The surface to picture is a hydrophobic patch with a charged rim, formed by two helices and the loops that lead into them. It belongs to a UPF0033 domain-containing protein from Thiotrichales, and the binder covering it is an antibody Fv. Every structure and outcome here is a computational prediction, and none comes from an experiment.

Here is the target: MKELNLERLLCPMPVIKTQNMLKTMSSGELLKVICTDPGTMYDIPAWCKVNDYKLVESKEIDTKFEFTIGVK

And here is the starting antibody: VH: EVQLVESGGGLVQPGRSLKLSCLASGSTSGIQEMKWIRQAPGKGLEWVASIYTDEDETYYADTVKGRFTISRDNARNTLYLQMTSLRSEDTALYYCAAELESPKPGKLEFWGPGTVVTVSS VL: EIVLTQSPTTMAASPGEKVTLNCLASSSVLYITWYQQKSGASPKLWIYGVRILLSGVPNRFSGSGSGTSYSLAISSMEAEDVATYYCLHITLSLIETFGAGTKLELK

In silico complex, binder last:
């Protein structure tokens, strides 16, 4: 599972970097995304829904937000 | 905390050029974006251009694209706006703004007091 | 190419009244940012990510909306809330567009 560290990046940059990584990935692959901007708890799920990516999991661990996103 | 001070504004004739500067001081190491926003007298806000510290990527409003260039000098903590082919519509108070992550999670944004550009024949 | 239409253009409210300021996008957007500008002062980032209040913003302020329709609300108007409020959209191509603003006055 690929991992993308977007800690300390401010919205909308986490969504943009997530989009760019997912576009390079194949159907069935999973991407783990790590963020710290609280805006990402709304932006990333909303972006996944609009662009038909599967949000497998989202969780807050300590002061970080983790998202597991499936291609397709 | 970040402090921003713009300079270089003035009265210029249409078609001429002007270069604005914005000096950043204080805790500047966390700045992720700097930008120029302008406000014509009695009017609303208009975004002009942005530069992102990641690879110094630049973005421009359609109204200024091809005429204005945003740039920065990290060694001097200074943001620039090179303006060419100035028009009366460019008359405004030009603000510099910087965006950072706070030690408390979330976004912080600091603004300067602005510098006045008047384009008139 | 997104146009933000703010309404009303001007609004007056008495102390204690609920205030709602609207921002309508010409097509669906992911999120909206709000700025407050007092007369003679630089703008302040007020709300970002549709609903996240900046530090120091009173809890009487809230942001909401989705799709094309967004709003900033003040649960109970206070004199210090007199200002012009601008909504802003930033595209995923990092192009920024402001609405024309709503001027909020004390009645």
């Amino acid at each position: 599972m690929k991992e993308l560290n977007l800690e300390r990046l401010l919205c909308p940059m986490p969504v943009i970097k997530t989009q760019n990584m997912l576009k390079t990935m194949s159907s069935g692959e999973l991407l783990k995304v790590i963020c710290t901007d609280p805006g990402t708890m709304y932006d990333i799920p909303a972006w996944c829904k609009v662009n038909d990516y599967k949000l497998v999991e989202s969780k807050e661990i300590d002061t970080k937000f983790e998202f597991t996103i499936g291609v397709k | 905390e970040v402090q921003l001070v713009e300079s270089g504004g003035g009265l210029v004739q249409p078609g001429r050029s002007l270069k604005l500067s914005c000096l950043a001081s204080g805790s500047t190491s966390g700045i992720q974006e700097m930008k120029w926003i302008r406000q014509a007298p009695g009017k609303g806000l208009e975004w002009v251009a942005s530069i992102y510290t990641d690879e110094d990527e630049t973005y421009y409003a359609d109204t200024v694209k091809g005429r204005f260039t945003i740039s920065r000098d990290n060694a001097r903590n200074t943001l620039y706006l090179q303006m060419t082919s100035l028009r009366s519509e460019d008359t405004a108070l030009y603000y510099c703004a910087a965006e950072l992550e706070s030690p408390k999670p979330g976004k912080l944004e600091f603004w300067g007091p602005g510098t006045v550009v008047t384009v008139s024949s | 190419e997104i146009v933000l239409t703010q309404s009303p253009t001007t609004m007056a409210a008495s102390p204690g009244e609920k205030v709602t300021l609207n921002c309508l996008a010409s097509s669906s957007v992911l999120y909206i940012t709000w700025y407050q500008q007092k007369s003679g002062a630089s703008p302040k980032l007020w709300i970002y990510g549709v609903r996240i209040l900046l530090s120091g913003v009173p809890n009487r302020f809230s942001g909401s909306g989705s799709g094309t329709s967004y709003s900033l609300a003040i649960s109970s108007m206070e004199a210090e809330d007199v200002a012009t409020y601008y909504c802003l959209h930033i595209t995923l191509s990092l192009i920024e567009t402001f609405g024309a603003g709503t001027k909020l006055e004390l009645k």

Numbering runs sequentially along each chain. Antibody residues are marked heavy or light, and unmarked residues belong to the target. We compare each mutant with the reference, meaning the best design so far.

We begin in CDR-H3 with heavy E101->P. The glutamate lies against target R8 and L10 and hydrogen-bonds to T36. The mutant is predicted to bind better, and it becomes the reference. Proline keeps only the L10 contact, while light I90 gains P12 and heavy E99 eases away from L10. The bond to T36 seems dispensable, and proline may help by restricting the loop's shape.

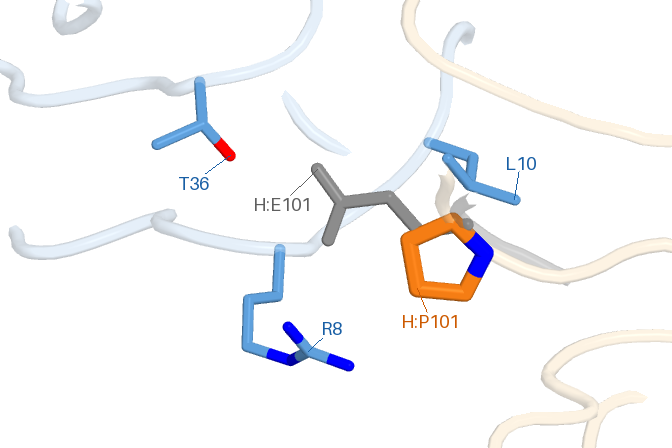
Heavy E101->P beside target R8, L10 and T36, with the old side chain in gray, the new one in orange and target residues in blue. Only one of the repeated predictions is pictured each time, with dashes for its possible hydrogen bonds; the text goes by what most predictions agree on, which may be fewer bonds.

Two residues along is heavy P103->E, at a proline with no lasting contact with the target. The substitution is predicted to be neutral, so the reference stays. Glutamate finds no partner either, which probably explains the indifference, although heavy P101 now reaches R8.

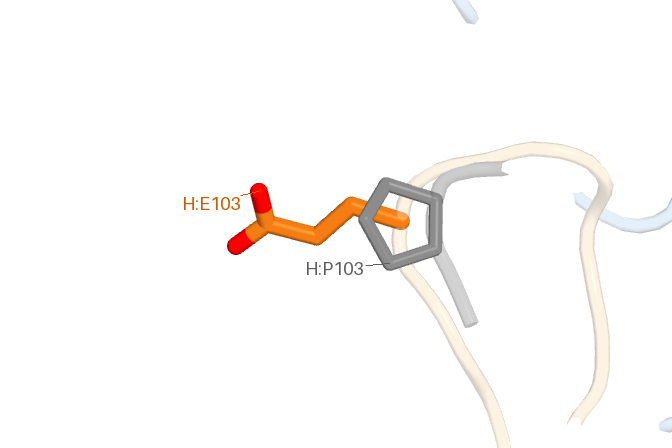
Heavy P103->E, with no target residue near enough to be drawn.

Now to CDR-H2 and heavy Y52->E, where the tyrosine rests on target M13. Predicted affinity falls sharply, and we keep the tyrosine. The mutant cannot be placed reliably on the target, so there are no new contacts to read. Plausibly, methionine needs a broad, largely nonpolar neighbour, and a carboxylate serves poorly even with K17 nearby.

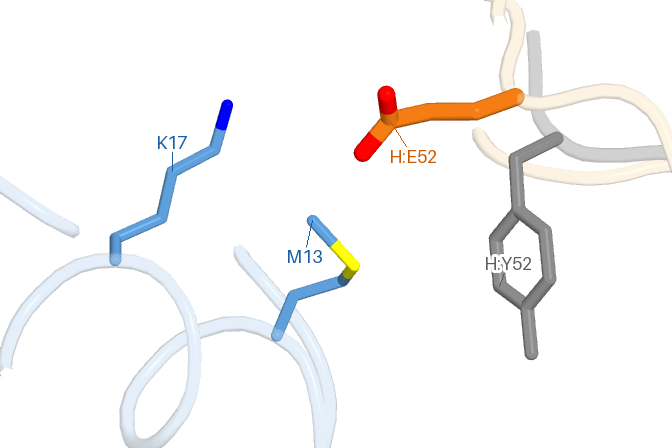
Heavy Y52->E with target M13 and K17.

Light Y48->F removes a single hydroxyl from a framework tyrosine that both leans on target D37 and hydrogen-bonds to it. This mutant is far inferior by the score and is set aside. Its bound position is uncertain, but because the ring is retained, the natural inference is that the hydroxyl's bond to the aspartate matters a great deal.

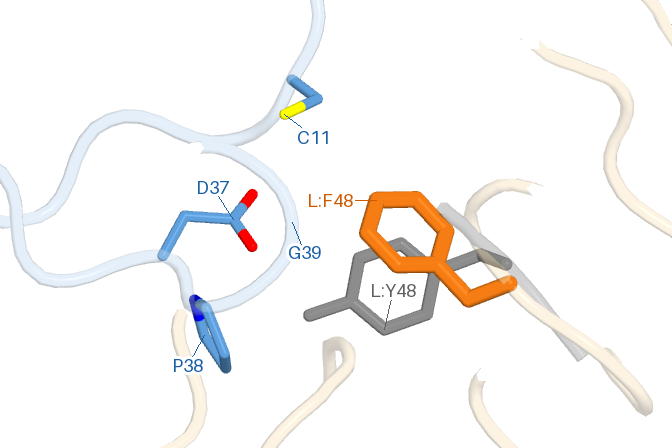
Light Y48->F among target C11, D37, P38 and G39.

Back in CDR-H3, heavy G106->R puts a long, charged side chain where glycine just brushes target L10 and P38. The change is predicted to be strongly deleterious, and glycine stays. No dependable complex emerges. There may be no room for arginine, or the loop may need backbone angles that glycine adopts most easily.

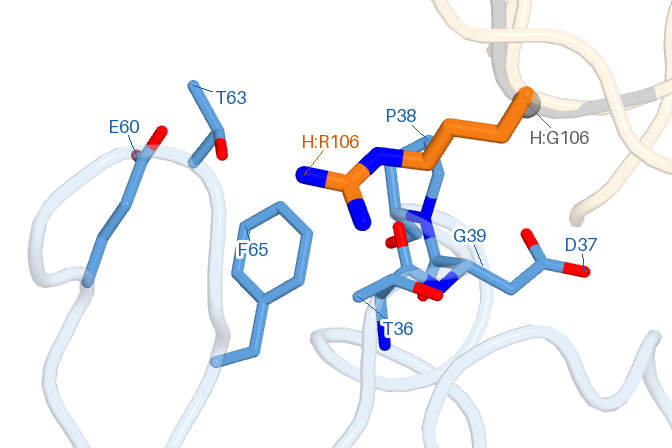
Heavy G106->R laid onto the earlier design's pose, near target T36, D37, P38 and G39.

Consider next heavy P105->L + heavy K107->Y + light L94->W. The proline grazes target P38, the lysine lies along L10, and the leucine meets P12 and I16. The mutant is predicted to bind much worse, so none of these is kept. It has no trustworthy placement on the target. All three side chains grow, making crowding a reasonable guess, but we cannot single out a culprit.

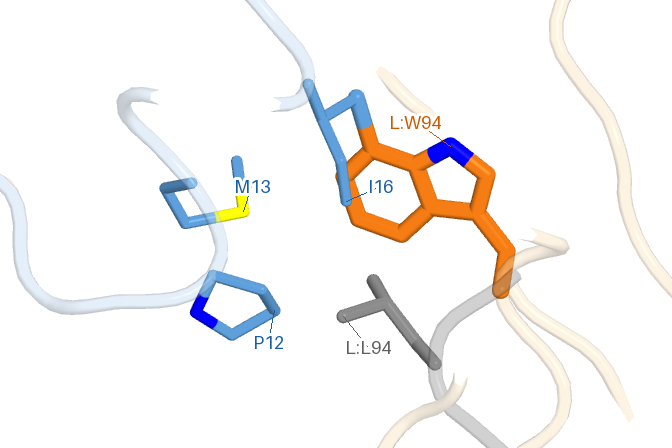
Light L94->W with target P12, M13 and I16.

Another combination is heavy E99->D + light L30->I + light Y31->F. The glutamate only skims target L10, the leucine sits on A46 and W47, and the tyrosine contacts P12 and D43. The modelled interface improves, and all three enter the reference.

The aspartate still only skims L10. Both light-chain positions keep their partners, with isoleucine adding target V50 and phenylalanine adding V15. Nearby, light Y70 gains a hydrogen bond to Y42, and light L92 shifts from V15 to W47. A closer hydrophobic fit against the helices may be the reason, though the credit belongs to the set.

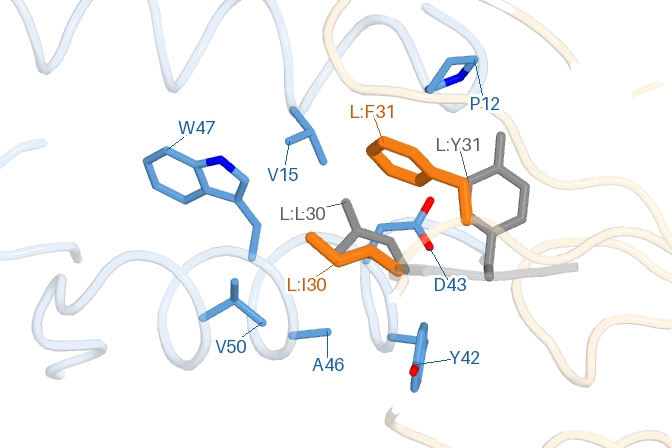
Light L30->I + light Y31->F against target P12, V15, Y42, D43, A46, W47 and V50.

Heavy P105->G removes a proline ring that, in this reference, rests against target P38. Predicted affinity rises substantially, and we carry the glycine forward. It makes only glancing contact with R8, L10 and the stretch from T36 to P38, but heavy S102 and heavy P103 now both hydrogen-bond to R8 through their backbones. The added flexibility probably lets the loop settle against the arginine. Notice that a substitution can act through its neighbours.

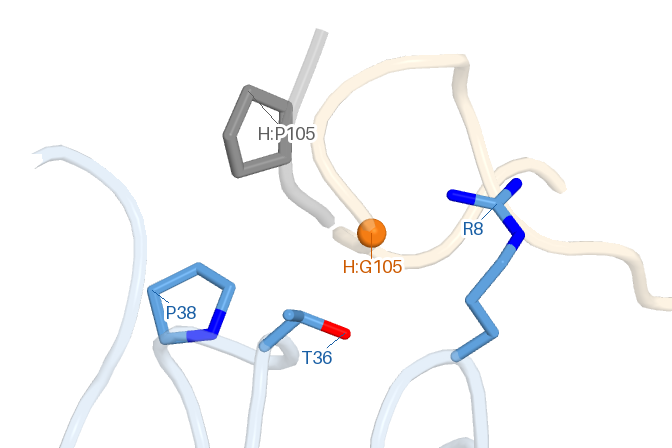
Heavy P105->G near target R8, T36 and P38.

Now take heavy S102->Q + light V50->Y + light L92->N. The serine's backbone bonds to target R8, the valine touches Y42, and the leucine touches W47. The modelled interface deteriorates severely, leaving the reference unchanged.

Tyrosine still meets Y42, but glutamine has no steady partner and asparagine merely brushes I16, Q19 and W47. Heavy P103 loses its bond to R8, and light Y48 leaves G39. New packing by heavy D99 on L10 and light I30 on A46 does not compensate. The cost could come from releasing R8, from placing a polar amide on a hydrophobic patch, or from both.

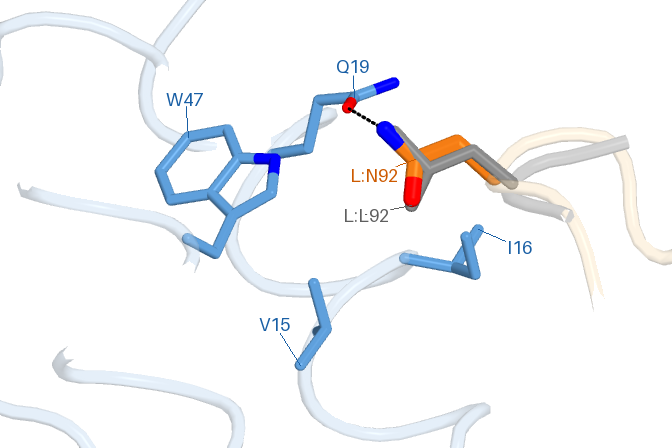
Light L92->N with target V15, I16, Q19 and W47.

Heavy S102->D changes that serine alone, again starting from its backbone bond to target R8. The mutant is inferior by the score and is dropped. Aspartate forms no stable contact, and heavy P101 and heavy P103 also let go of R8. Light I30 again gains A46, and light Y48 loses G39. A negative charge evidently does not guarantee a salt bridge, and the small serine may be supporting the loop shape that holds the arginine.

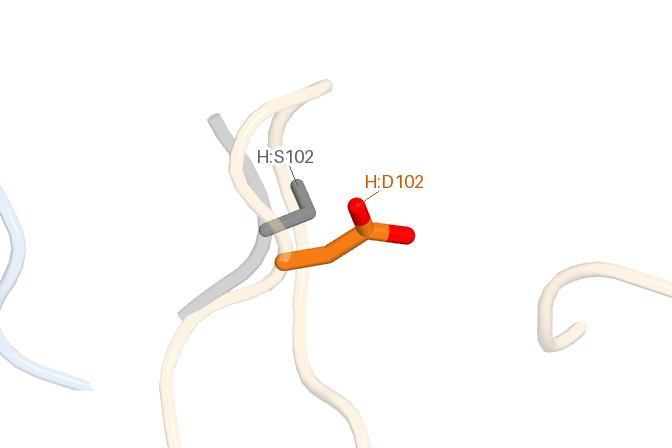
Heavy S102->D, with no target residue within drawing distance.

In heavy P101->S + heavy P103->V + light I30->L, we replace a proline lying on target R8 and L10, a proline whose backbone bonds to R8, and an isoleucine against W47. The result is predicted to bind worse, so the reference holds.

Yet serine keeps the packing and adds hydrogen bonds to R8, valine keeps the backbone bond, and leucine reaches target A46, W47 and V50. The losses lie elsewhere: light Y70 from Y42, light L92 from W47, and light Y48 from G39. These may outweigh the gains, as might the flexibility that comes with removing two prolines.

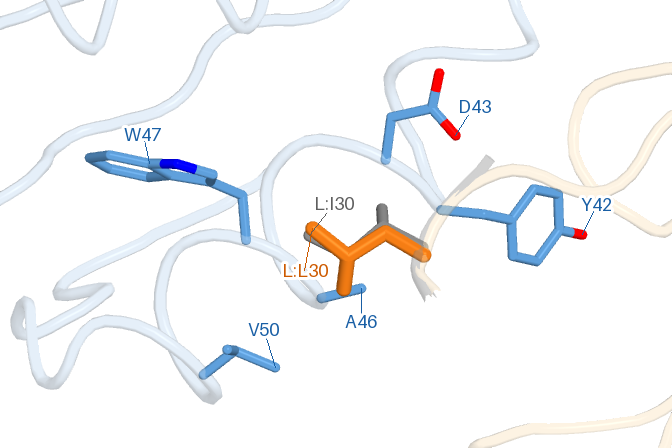
Light I30->L beside target Y42, D43, A46, W47 and V50.

Turn to light F31->L + light Y48->R + light G49->W. The phenylalanine spans target P12, V15 and D43, the tyrosine bonds to D37 and lies against it and G39, and the glycine grazes G39, Y42 and D43. Predicted affinity falls steeply, and the set is discarded.

Arginine forms a salt bridge with D37 and tryptophan reaches C11 and G39, but leucine retains only D43. Heavy K107 loses its hydrogen bond to the C11 backbone, and light V50 and light R51 leave Y42. Despite some new packing elsewhere, the pattern suggests a disturbed centre, perhaps wedged apart by the tryptophan.

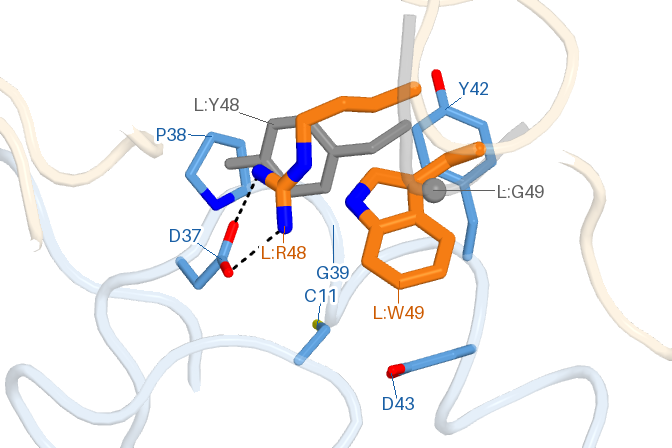
Light Y48->R + light G49->W among target C11, D37, P38, G39, Y42 and D43.

In CDR-L3, light L94->F enlarges a leucine that sits on target M13 and I16. This is predicted to be deleterious, and leucine remains. The ring keeps both partners and adds P12, but light Y48, light R51 and light L92 lose G39, Y42 and W47 respectively. The extra bulk may nudge the light chain out of position.

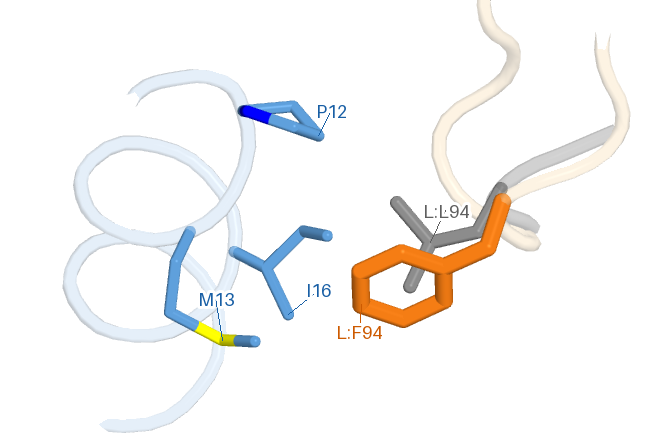
Light L94->F with target P12, M13 and I16.

Light V50->A + light R51->S + light I52->V shortens three CDR-L2 side chains, the first two touching target Y42 and the third P38. Predicted affinity is about the same, and the reference is retained. Alanine still reaches Y42 and valine P38, while serine has no regular partner and light I30 gains A46. Side-chain length seems to matter little along this stretch.

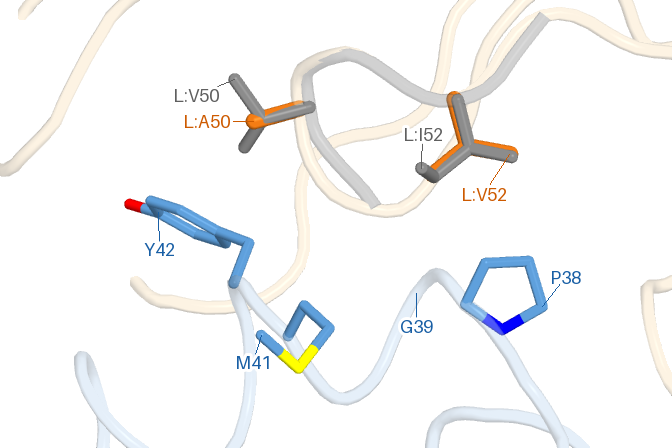
Light I52->V + light V50->A near target P38, G39, M41 and Y42.

Heavy L100->A trims a leucine that hardly meets target L10. The mutant is roughly level by the score and is not adopted. Alanine's contact is just as faint, and heavy D99 now settles against L10. The leucine apparently contributes little to the interface.

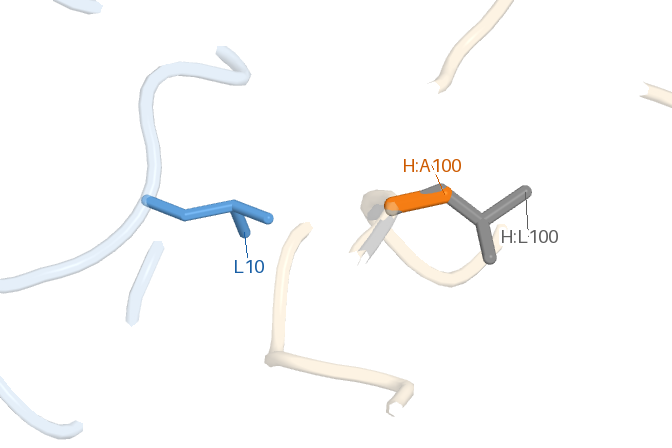
Heavy L100->A beside target L10.

The best design overall therefore carries heavy E99->D + heavy E101->P + heavy P105->G + light L30->I + light Y31->F. It is predicted to bind far better than the starting antibody, and its interface is modelled with confidence.

Here is its sequence: VH: EVQLVESGGGLVQPGRSLKLSCLASGSTSGIQEMKWIRQAPGKGLEWVASIYTDEDETYYADTVKGRFTISRDNARNTLYLQMTSLRSEDTALYYCAADLPSPKGGKLEFWGPGTVVTVSS VL: EIVLTQSPTTMAASPGEKVTLNCLASSSVIFITWYQQKSGASPKLWIYGVRILLSGVPNRFSGSGSGTSYSLAISSMEAEDVATYYCLHITLSLIETFGAGTKLELK

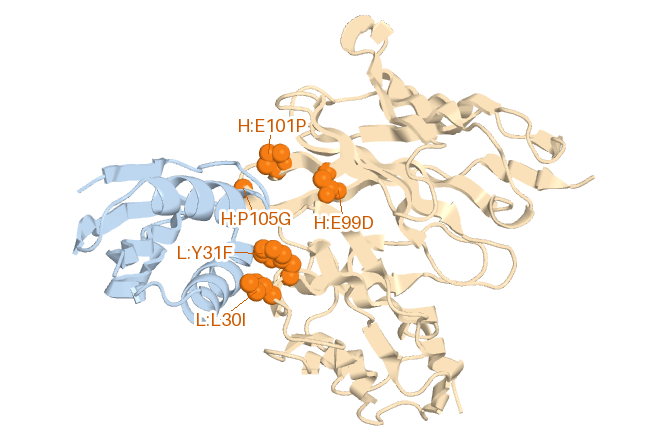
The whole final complex, with the target in pale blue, the binder in pale orange and the side chains that differ from the start as orange spheres.

So what does this target want? Around R8 and L10, the predictions favor a CDR-H3 that offers its backbone to the arginine, with proline at heavy 101, serine at heavy 102 and glycines at heavy 105 and 106. Heavy Q32 and heavy K107 bond to the target's backbone alongside, and heavy D54 pairs with K17, though none of these is varied alone. The predictions also favor tyrosine at light 48, with its hydroxyl on D37, and tyrosine at heavy 52 against M13.

Over P12, V15, I16 and W47, they favor hydrophobic side chains of matched size: isoleucine at light 30, phenylalanine at light 31 and leucines at light 92 and 94. Heavy 100, heavy 103 and light 50 to 52 appear more forgiving. The things to avoid, on these predictions, are an acid at heavy 52 or 102, extra bulk at heavy 106 or light 94, and loss of the hydroxyl at light 48. A new local contact is expected to help only if the rest of the interface stays in place.